# An antibody Fv against Thermoplasma DNA topoisomerase 1

The target is a portion of DNA topoisomerase 1 (topA) from Thermoplasma acidophilum, an enzyme that relaxes supercoiled DNA. The site combines charged and aromatic helix residues with neighbouring strands and loops.

Target sequence: FRIIIAEKADAGRRIAYFLSGGQVKSHRAKGTSYLEFEYNGSKTYLIPLSGHIVEADFESGYSDWNKIDLSDLIDARIVKNIKNKVAYQTLQAFRGKVEEIVIATDYDREGELIGVEALDIIKEGKEEIRRAKFSAL

Starting Fv: VH: EVQLVQSGAEVKKPGATVKISCKVSGYTFTDYYIHWVQQAPGKGLEWMGRVDPESGETYYNQKFKDKATITADKSTDTAYMELSSLRSEDTAVYFCATEPWLKGYFDYWGQGTLVTVSS VL: DIQMTQSPSSVSASVGDRVTITCKASQDISSWVAWYQQKPGKAPKLLIYAASSLQSGVPSRFSGSGSGTDFTLTISSLQPEDFATYYCQQANSYTFGGGTKVEIK

This is the structural model for those sequences.
């Protein structure tokens, strides 16, 4: 089946509505959120994001400033912390289960970064990846 | 039982600000969008905007985007709407309502809050 | 934005009458329509969602139909508690129709 990544819930719903002719199932429970519909005879899921999924931070052992010398921060490994748990958990639930991933975030710098963040979470390497624009929605 | 309880009626002067609360109980607050709907005296229903309590994302009717600010506090299961620069035409009953996430309809409603703007 | 044109604006009817209220969308919205009942001084109450699905606890005399741009709410046999104002709402961008007041004849 196909996954579509949208940047916002409104945009995602409008894309799903447009592609399916209005036959869309909404799912939000157990820390996941996604839309389900049929498009061109294929089961399609749409995952709407609400901004960035992750943010940079230090490893957990470096988060207690009372215990860390500043010279140790130079050596600290930068990690990505989950900013949007629902988006992350939803993407993880679909990881490795999809044939095609469509990135439908906005055509700007922020939208491209959000798309890359989503791909880093969901893809395993065999998926067909496409970039789509839905400017009229 | 799902309940939406709104703050009480307000009387304001033109130019003032009002903040209306909507406390939700009886379900998982973050599973629903919270909407606000205006009903001017003797008039119909007009949708103003919504918030996703999970993410804080908002979506506004363009008519109200410079009038209303909608927020949610998931630590207290309470949504808020602030109306700024009040005018006499803002006199209305304001309802909060729940939408099961992206299903498009409003299944539960608050009792309404009358805001009266008079000089 | 999608406009919802609701008609009639009012109807006078007697208990036992069949009442039909229509909404027309300015563009195809498939079945994404809800219907609400509102009595004076009270909040609206959801009757119908997805054009034809009856909300739990709503009497079976209420029914909805339509797809695309033309939608109807039907009350098959009007009861005294049904005198109220009825609103349609399109679910895509949340626009309400202008309302239909059902009054006793």
């Amino acid at each position: 089946f196909r996954i579509i990544i949208a940047e916002k819930a409104d945009a995602g719903r409008r894309i799903a509505y447009f592609l399916s002719g209005g036959q869309v199932k909404s799912h939000r429970a157990k820390g996941t959120s996604y839309l389900e519909f049929e498009y061109n005879g294929s089961k399609t899921y749409l995952i709407p994001l609400s901004g960035h999924i992750v943010e940079a931070d230090f490893e957990s052992g470096y988060s207690d400033w009372n215990k860390i010398d500043l010279s140790d921060l130079i050596d600290a490994r930068i990690v990505k912390n989950i900013k949007n748990k629902v988006a992350y958990q939803t993407l993880q639930a679909f990881r490795g289960k999809v044939e095609e991933i469509v990135i439908a975030t906005d055509y700007d710098r922020e939208g491209e970064l959000i798309g890359v963040e989503a791909l880093d979470i969901i893809k395993e390497g065999k998926e067909e990846i496409r970039r789509a624009k839905f400017s009229a929605l | 039982e799902v309940q939406l309880v709104q703050s009480g009626a307000e009387v304001k002067k033109p130019g003032a600000t009002v903040k209306i609360s909507c406390k939700v109980s009886g379900y998982t607050f973050t599973d629903y969008y919270i909407h606000w709907v205006q009903q001017a005296p003797g008039k119909g229903l007009e949708w103003m905007g919504r918030v996703d309590p999970e993410s804080g994302e908002t979506y506004y009717n363009q008519k109200f985007k410079d009038k209303a600010t909608i927020t949610a506090d998931k630590s207290t299961d309470t949504a808020y709407m602030e109306l700024s620069s009040l005018r006499s035409e803002d006199t209305a009953v304001y309802f909060c309502a729940t939408e099961p996430w992206l299903k498009g309809y409003f299944d539960y409603w608050g009792q309404g809050t009358l805001v009266t703007v008079s000089s | 934005d999608i406009q919802m044109t609701q008609s009639p604006s009012s109807v006078s009817a007697s208990v036992g009458d069949r009442v039909t209220i229509t909404c027309k969308a300015s563009q195809d919205i498939s079945s994404w329509v809800a219907w609400y009942q509102q009595k004076p001084g009270k909040a609206p109450k959801l009757l119908i969602y997805a054009a034809s699905s009856l909300q739990s606890g709503v009497p079976s005399r209420f029914s909805g139909s339509g797809s695309g741009t033309d939608f109807t709410l039907t009350i098959s046999s009007l009861q005294p508690e049904d005198f109220a104002t009825y609103y349609c709402q399109q679910a895509n961008s949340y626009t309400f129709g202008g309302g239909t007041k059902v009054e006793i004849k």

Every structure and outcome here reflects a computed view of the interface, not a laboratory measurement. Residues are numbered sequentially along each chain, rather than by an antibody scheme.

At the start, heavy-chain W101 in CDR-H3 lies against the target's strands, and light-chain W32 rests on target R13, Y17, G22 and V24. Heavy-chain R50, D52 and E99 form salt bridges with target D10, R28 and R13, respectively. This design is the first lead, and each variant is made from the current lead and compared with it.

## 1. Heavy-chain K103R and light-chain Y94W

Heavy-chain K103R in CDR-H3 and light-chain Y94W in CDR-L3 give a poorer predicted binder. In the lead, K103 grazes target R13 and S26, while Y94 hydrogen-bonds to R13. Tryptophan lacks tyrosine's hydroxyl and may forfeit that bond, but the variant cannot be placed reliably, and neither edit can be singled out. Both are dropped.

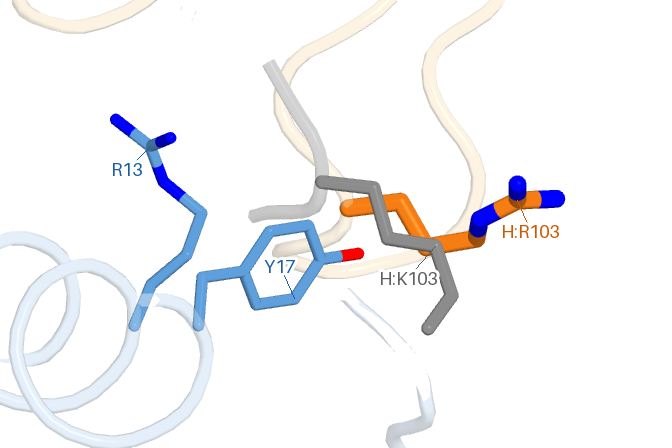
Heavy-chain K103R near target R13 and Y17, with the old binder laid onto the new pose, the old side chain gray, the new one orange and target residues blue. Here and below, any dashes link polar atoms that lie close in one sampled model; some don't hold up in repeat predictions, and the text doesn't count them.

## 2. Heavy-chain Y59R with light-chain W32Y and N92D

Combining heavy-chain Y59R with light-chain W32Y and N92D produces a far better predicted binder. In CDR-H2, R59 keeps the tyrosine's packing against target D10 and adds a salt bridge to it, despite lying near positive R13 and R14. In CDR-L3, N92 only brushes target R13 and Y17, whereas D92 pairs with R14. In CDR-L1, the smaller Y32 retains target Y17 and G22 but releases R13 and V24.

Matching the helix's charges plausibly drives the gain, although no edit is isolated. All three enter the current lead.

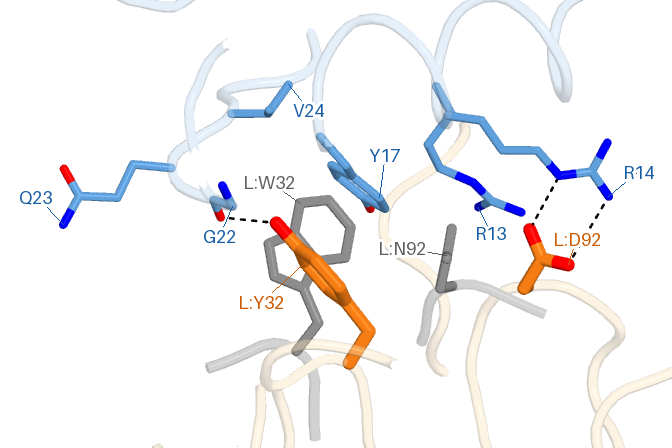
Light-chain W32Y and N92D with target R13, R14, Y17, G22 and V24.

## 3. Light-chain S30L

Light-chain S30L, in CDR-L1, leaves predicted binding about the same. Serine skims target G21 and G22, while leucine settles against Y17 and G21. Heavy-chain W101 and L102 both lose contact with target L35, which may offset the new nonpolar packing. The lead keeps its serine.

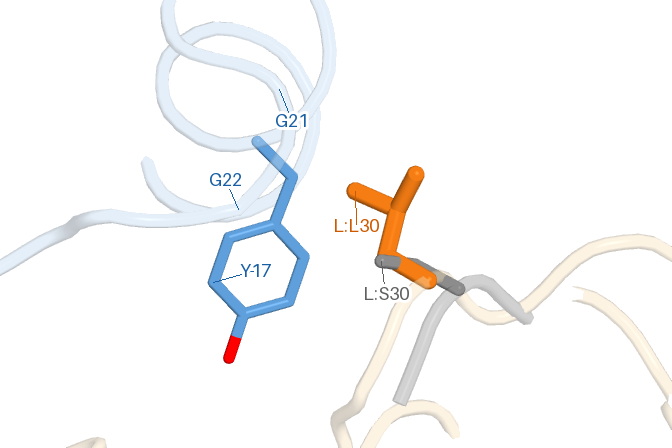
Light-chain S30L beside target Y17, G21 and G22.

## 4. Heavy-chain K103R with light-chain S30Y and S93D

With heavy-chain K103R and light-chain S30Y and S93D, the variant is a comparable predicted binder. Light-chain Y30 covers target Y17, G21 and G22, but D93 in CDR-L3 only just reaches R14. Heavy-chain R103 turns a glancing contact into a hydrogen bond with the target S26 backbone. Nearby, heavy-chain L102 gains a bond to S26 as W101 loses one, and L102 leaves target L35. These exchanges may cancel, and no edit is kept.

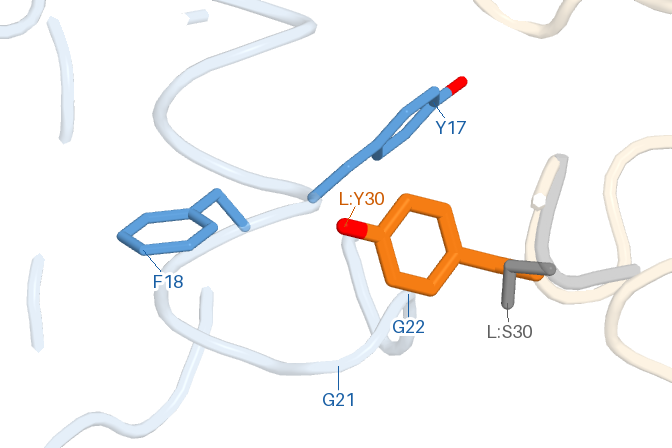
Light-chain S30Y with target Y17, F18, G21 and G22.

## 5. Heavy-chain E54Y, T98R and K103R

Predicted binding hardly shifts with heavy-chain E54Y, T98R and K103R. In CDR-H2, Y54 lies on target K30 and G31, where glutamate contacts V86. R98, at the base of CDR-H3, makes no lasting target contact, while R103 engages target Y17 and V24 through S26.

Heavy-chain D31 gains a bond to the target K30 backbone, but heavy-chain T30 loses its bond to R28, and L102 its packing on L35. The contacts rearrange without evident benefit, so the current lead stays.

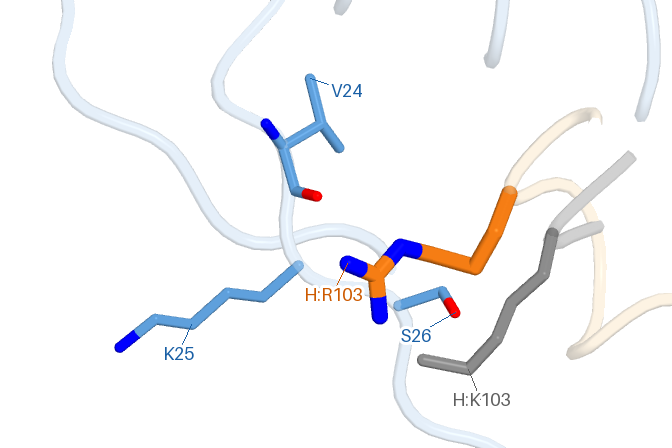
Heavy-chain K103R alongside target V24, K25 and S26.

## 6. Light-chain A50R

Light-chain A50R, in CDR-L2, makes a far poorer predicted binder. The alanine has no stable target contact, and the variant yields no dependable pose. A bulky cation might disturb neighbouring loops in this particular lead, but the contacts offer no explanation. The edit is discarded.

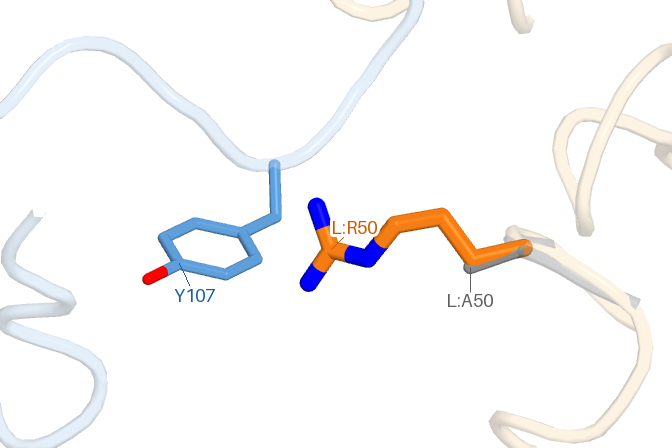
Light-chain A50R and target Y107, with the old binder superimposed on the new pose.

## 7. Heavy-chain E54Y and light-chain S30Y

Together, heavy-chain E54Y and light-chain S30Y give a slightly better predicted binder. Y54 preserves the glutamate's contact with target V86. Y30 replaces serine's faint contacts with packing against target Y17, F18 and G21. An aromatic ring plausibly suits that aromatic patch, although neither edit is tested alone and each appears in an earlier neutral combination. This variant becomes the current lead.

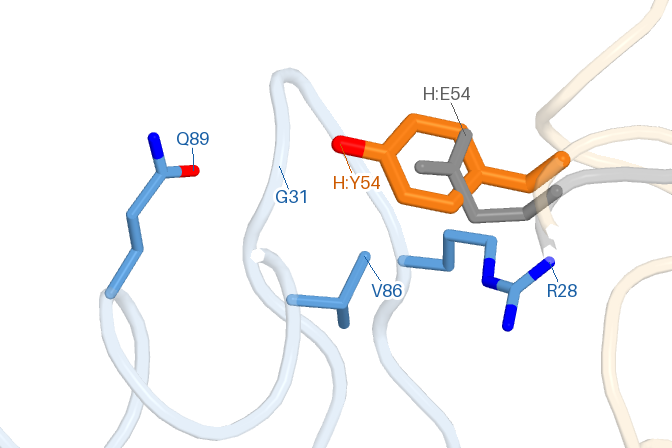
Heavy-chain E54Y among target R28, G31, V86 and Q89.

## 8. Heavy-chain K103R and light-chain S31N

Heavy-chain K103R with light-chain S31N is neither a better nor a poorer predicted binder. R103 rests on target S26, just as lysine does in this lead. In CDR-L1, N31 packs against target G22 and bonds to its backbone, contacts that serine lacks. Other gains come at target R13, but heavy-chain T30 and L102 lose backbone bonds to R28 and R13, perhaps evening the balance. Neither edit is retained.

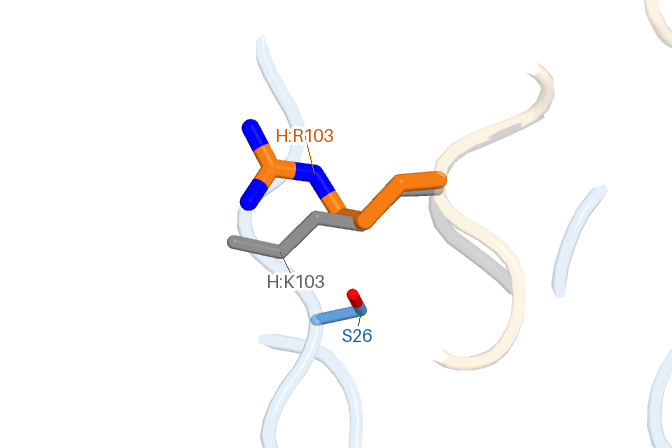
Heavy-chain K103R next to target S26.

## 9. Heavy-chain E57Y and light-chain Y32L

The variant carrying heavy-chain E57Y and light-chain Y32L roughly matches the current lead in predicted binding. In CDR-H2, E57 grazes target S50, and tyrosine finds no steady partner. Light-chain L32 keeps the packing on target Y17 and adds R13, suggesting that a nonpolar side chain can serve here without a ring. The lead is unchanged.

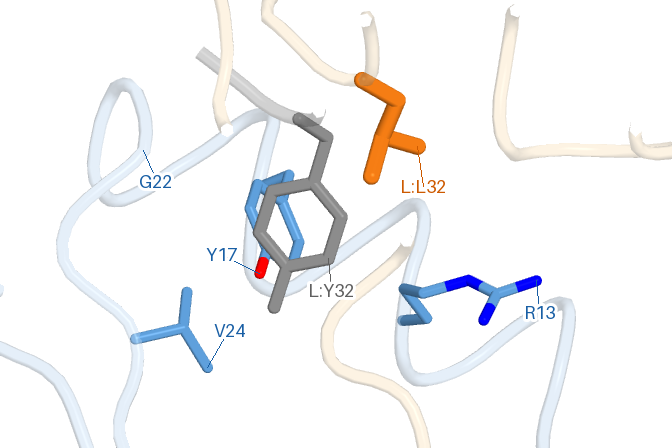
Light-chain Y32L with target R13, Y17, G22 and V24.

## 10. Light-chain A50R

Made on the current lead, light-chain A50R gives a similar predicted binder. Neither side chain holds a target contact, though heavy-chain K103 slips off target S26 and light-chain Y30 off F18. The contrast with variant 6 suggests that the edit's cost depends on its background, for reasons the contacts do not reveal. Alanine stays.

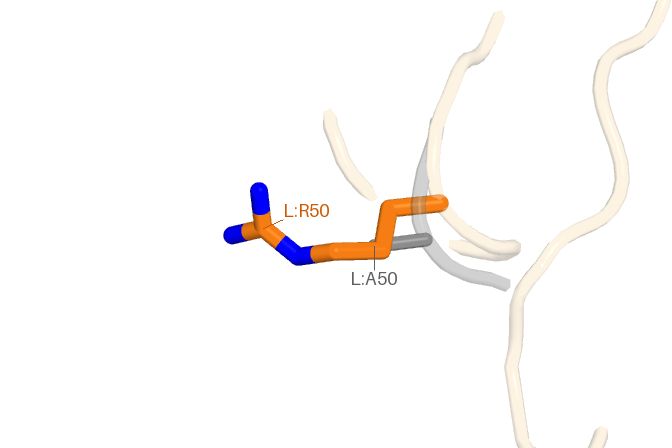
Light-chain A50R, with no target residue near enough to draw.

## 11. Heavy-chain T98R

On its own, heavy-chain T98R yields a better predicted binder. Like threonine, the arginine has no persistent contact with the target. Elsewhere, heavy-chain D31 bonds to the target K30 backbone and heavy-chain Y54 gains packing on K30 and G31, while L102 leaves target L35.

The effect is probably indirect, perhaps through the seating of the heavy-chain loops. The same contacts appear in variant 5 without a net gain, so context seems to matter. R98 joins the current lead.

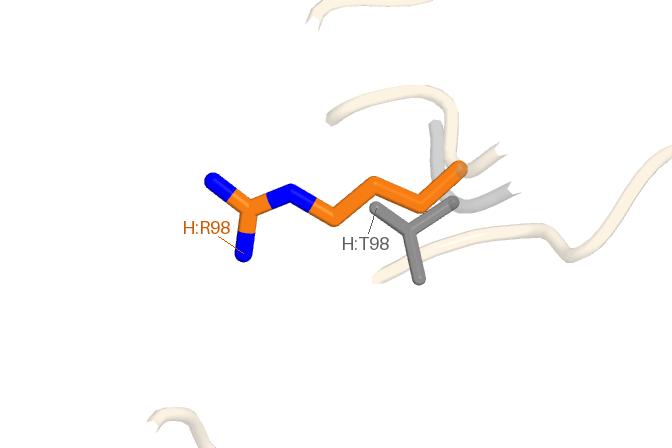
Heavy-chain T98R, with no target residue within drawing range.

## 12. Heavy-chain K103R with light-chain S31N and A91S

Heavy-chain K103R plus light-chain S31N and A91S leaves predicted binding essentially level. R103 hydrogen-bonds to target S26 in place of lysine's packing, and N31 again engages target G22. In CDR-L3, S91 loses the backbone bond that alanine makes to target R13. That arginine also parts from heavy-chain E99 and L102 and light-chain Y94 as a polar partner, pairing instead with light-chain D92. The trade appears even, and the edits are set aside.

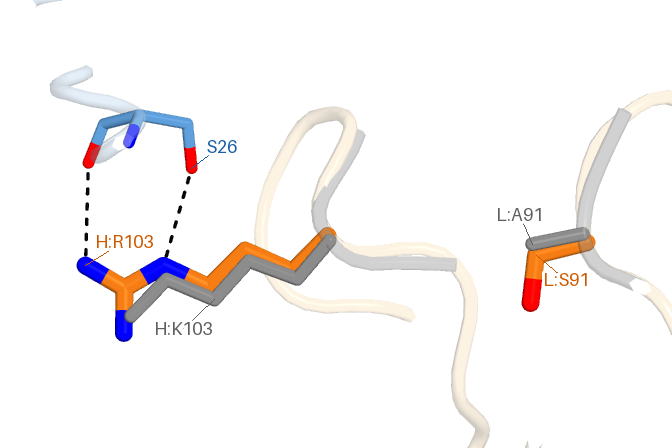
Heavy-chain K103R and light-chain A91S, shown with target S26.

## 13. Heavy-chain S55D and K103R with light-chain A91S

Heavy-chain S55D and K103R with light-chain A91S make a poorer predicted binder. R103 again bonds to target S26, and S91 this time keeps the backbone bond to target R13. Position 55 in CDR-H2 has no steady target contact either way, but heavy-chain Y54 and D31 lose their hold on the target's K30–G31 loop.

The new aspartate may unsettle its neighbours, although the comparison with variant 12 does not isolate it, since S31N is also absent. The current lead stands.

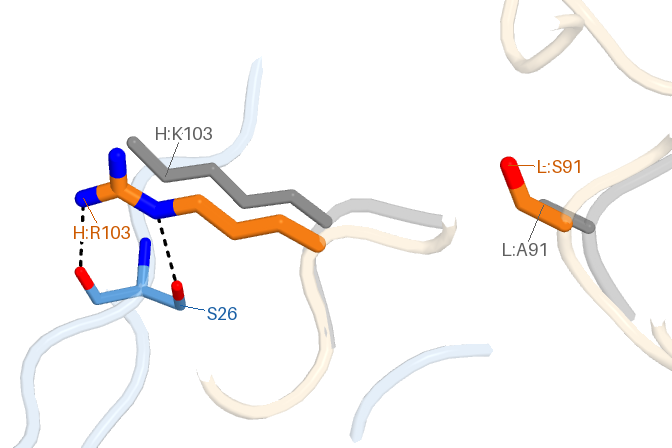
Target S26 with heavy-chain K103R and light-chain A91S.

## 14. Heavy-chain K103Q and light-chain A91W

Pairing heavy-chain K103Q with light-chain A91W gives a roughly equivalent predicted binder. Q103 keeps the packing on target S26 and adds a hydrogen bond. W91 retains the backbone bond to target R13 and spreads over R13, R14 and Y17, while heavy-chain W101 loses target H27. The contacts do not show why the added packing brings no gain. Neither edit is adopted.

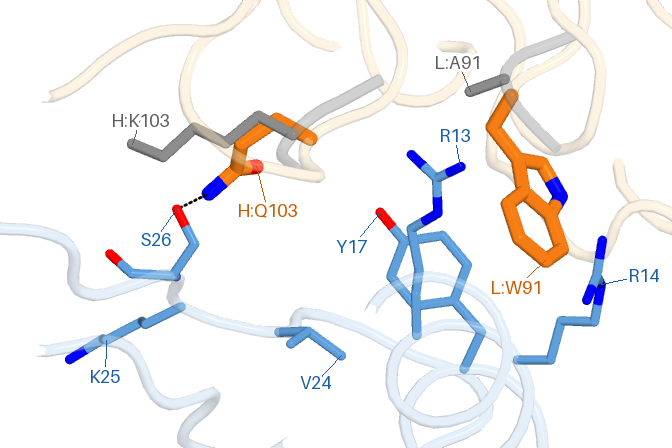
Heavy-chain K103Q and light-chain A91W with target R13, R14, Y17 and V24 through S26.

## The resulting design

Variant 11 is the best overall, carrying heavy-chain E54Y, Y59R and T98R and light-chain S30Y, W32Y and N92D. It is a far better predicted binder than the start, and its interface is modelled with moderate confidence.

Final Fv: VH: EVQLVQSGAEVKKPGATVKISCKVSGYTFTDYYIHWVQQAPGKGLEWMGRVDPYSGETRYNQKFKDKATITADKSTDTAYMELSSLRSEDTAVYFCAREPWLKGYFDYWGQGTLVTVSS VL: DIQMTQSPSSVSASVGDRVTITCKASQDIYSYVAWYQQKPGKAPKLLIYAASSLQSGVPSRFSGSGSGTDFTLTISSLQPEDFATYYCQQADSYTFGGGTKVEIK

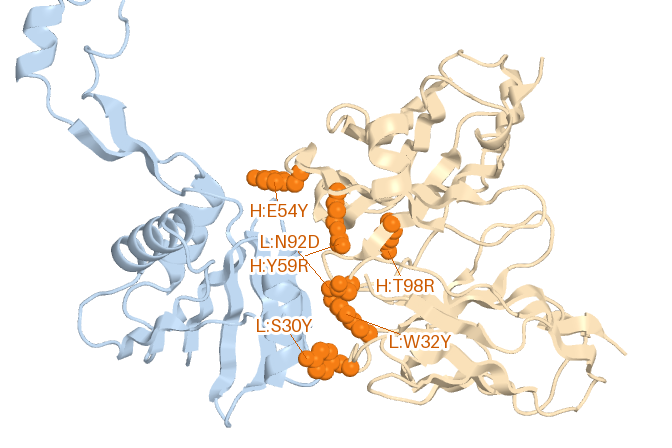
The whole final complex, with the target pale blue, the binder pale orange and side chains that differ from the start as orange spheres.

## What this target wants from a binder

The predictions favor matched charges: acidic heavy-chain D52 and E99 and light-chain D92 opposite target R28, R13 and R14, and basic heavy-chain R50 and R59 opposite D10. Light-chain Y94 and the backbones of light-chain A91 and heavy-chain L102 supply further bonds to target R13.

For packing, they favor a design with heavy-chain W101 across the strands, tyrosine at heavy-chain 54 against target K30, G31 and V86, and tyrosine at light-chain 30 over target Y17 and F18. Light-chain 32 accepts tyrosine or leucine, and arginine at heavy-chain 98 appears to help indirectly.

The predictions give no reason to replace heavy-chain K103 or enlarge light-chain A91, even when doing so adds contacts. They argue against light-chain A50R, which is neutral at best, and suggest caution with light-chain Y94W and heavy-chain S55D, each seen only in a combination with poorer predicted binding.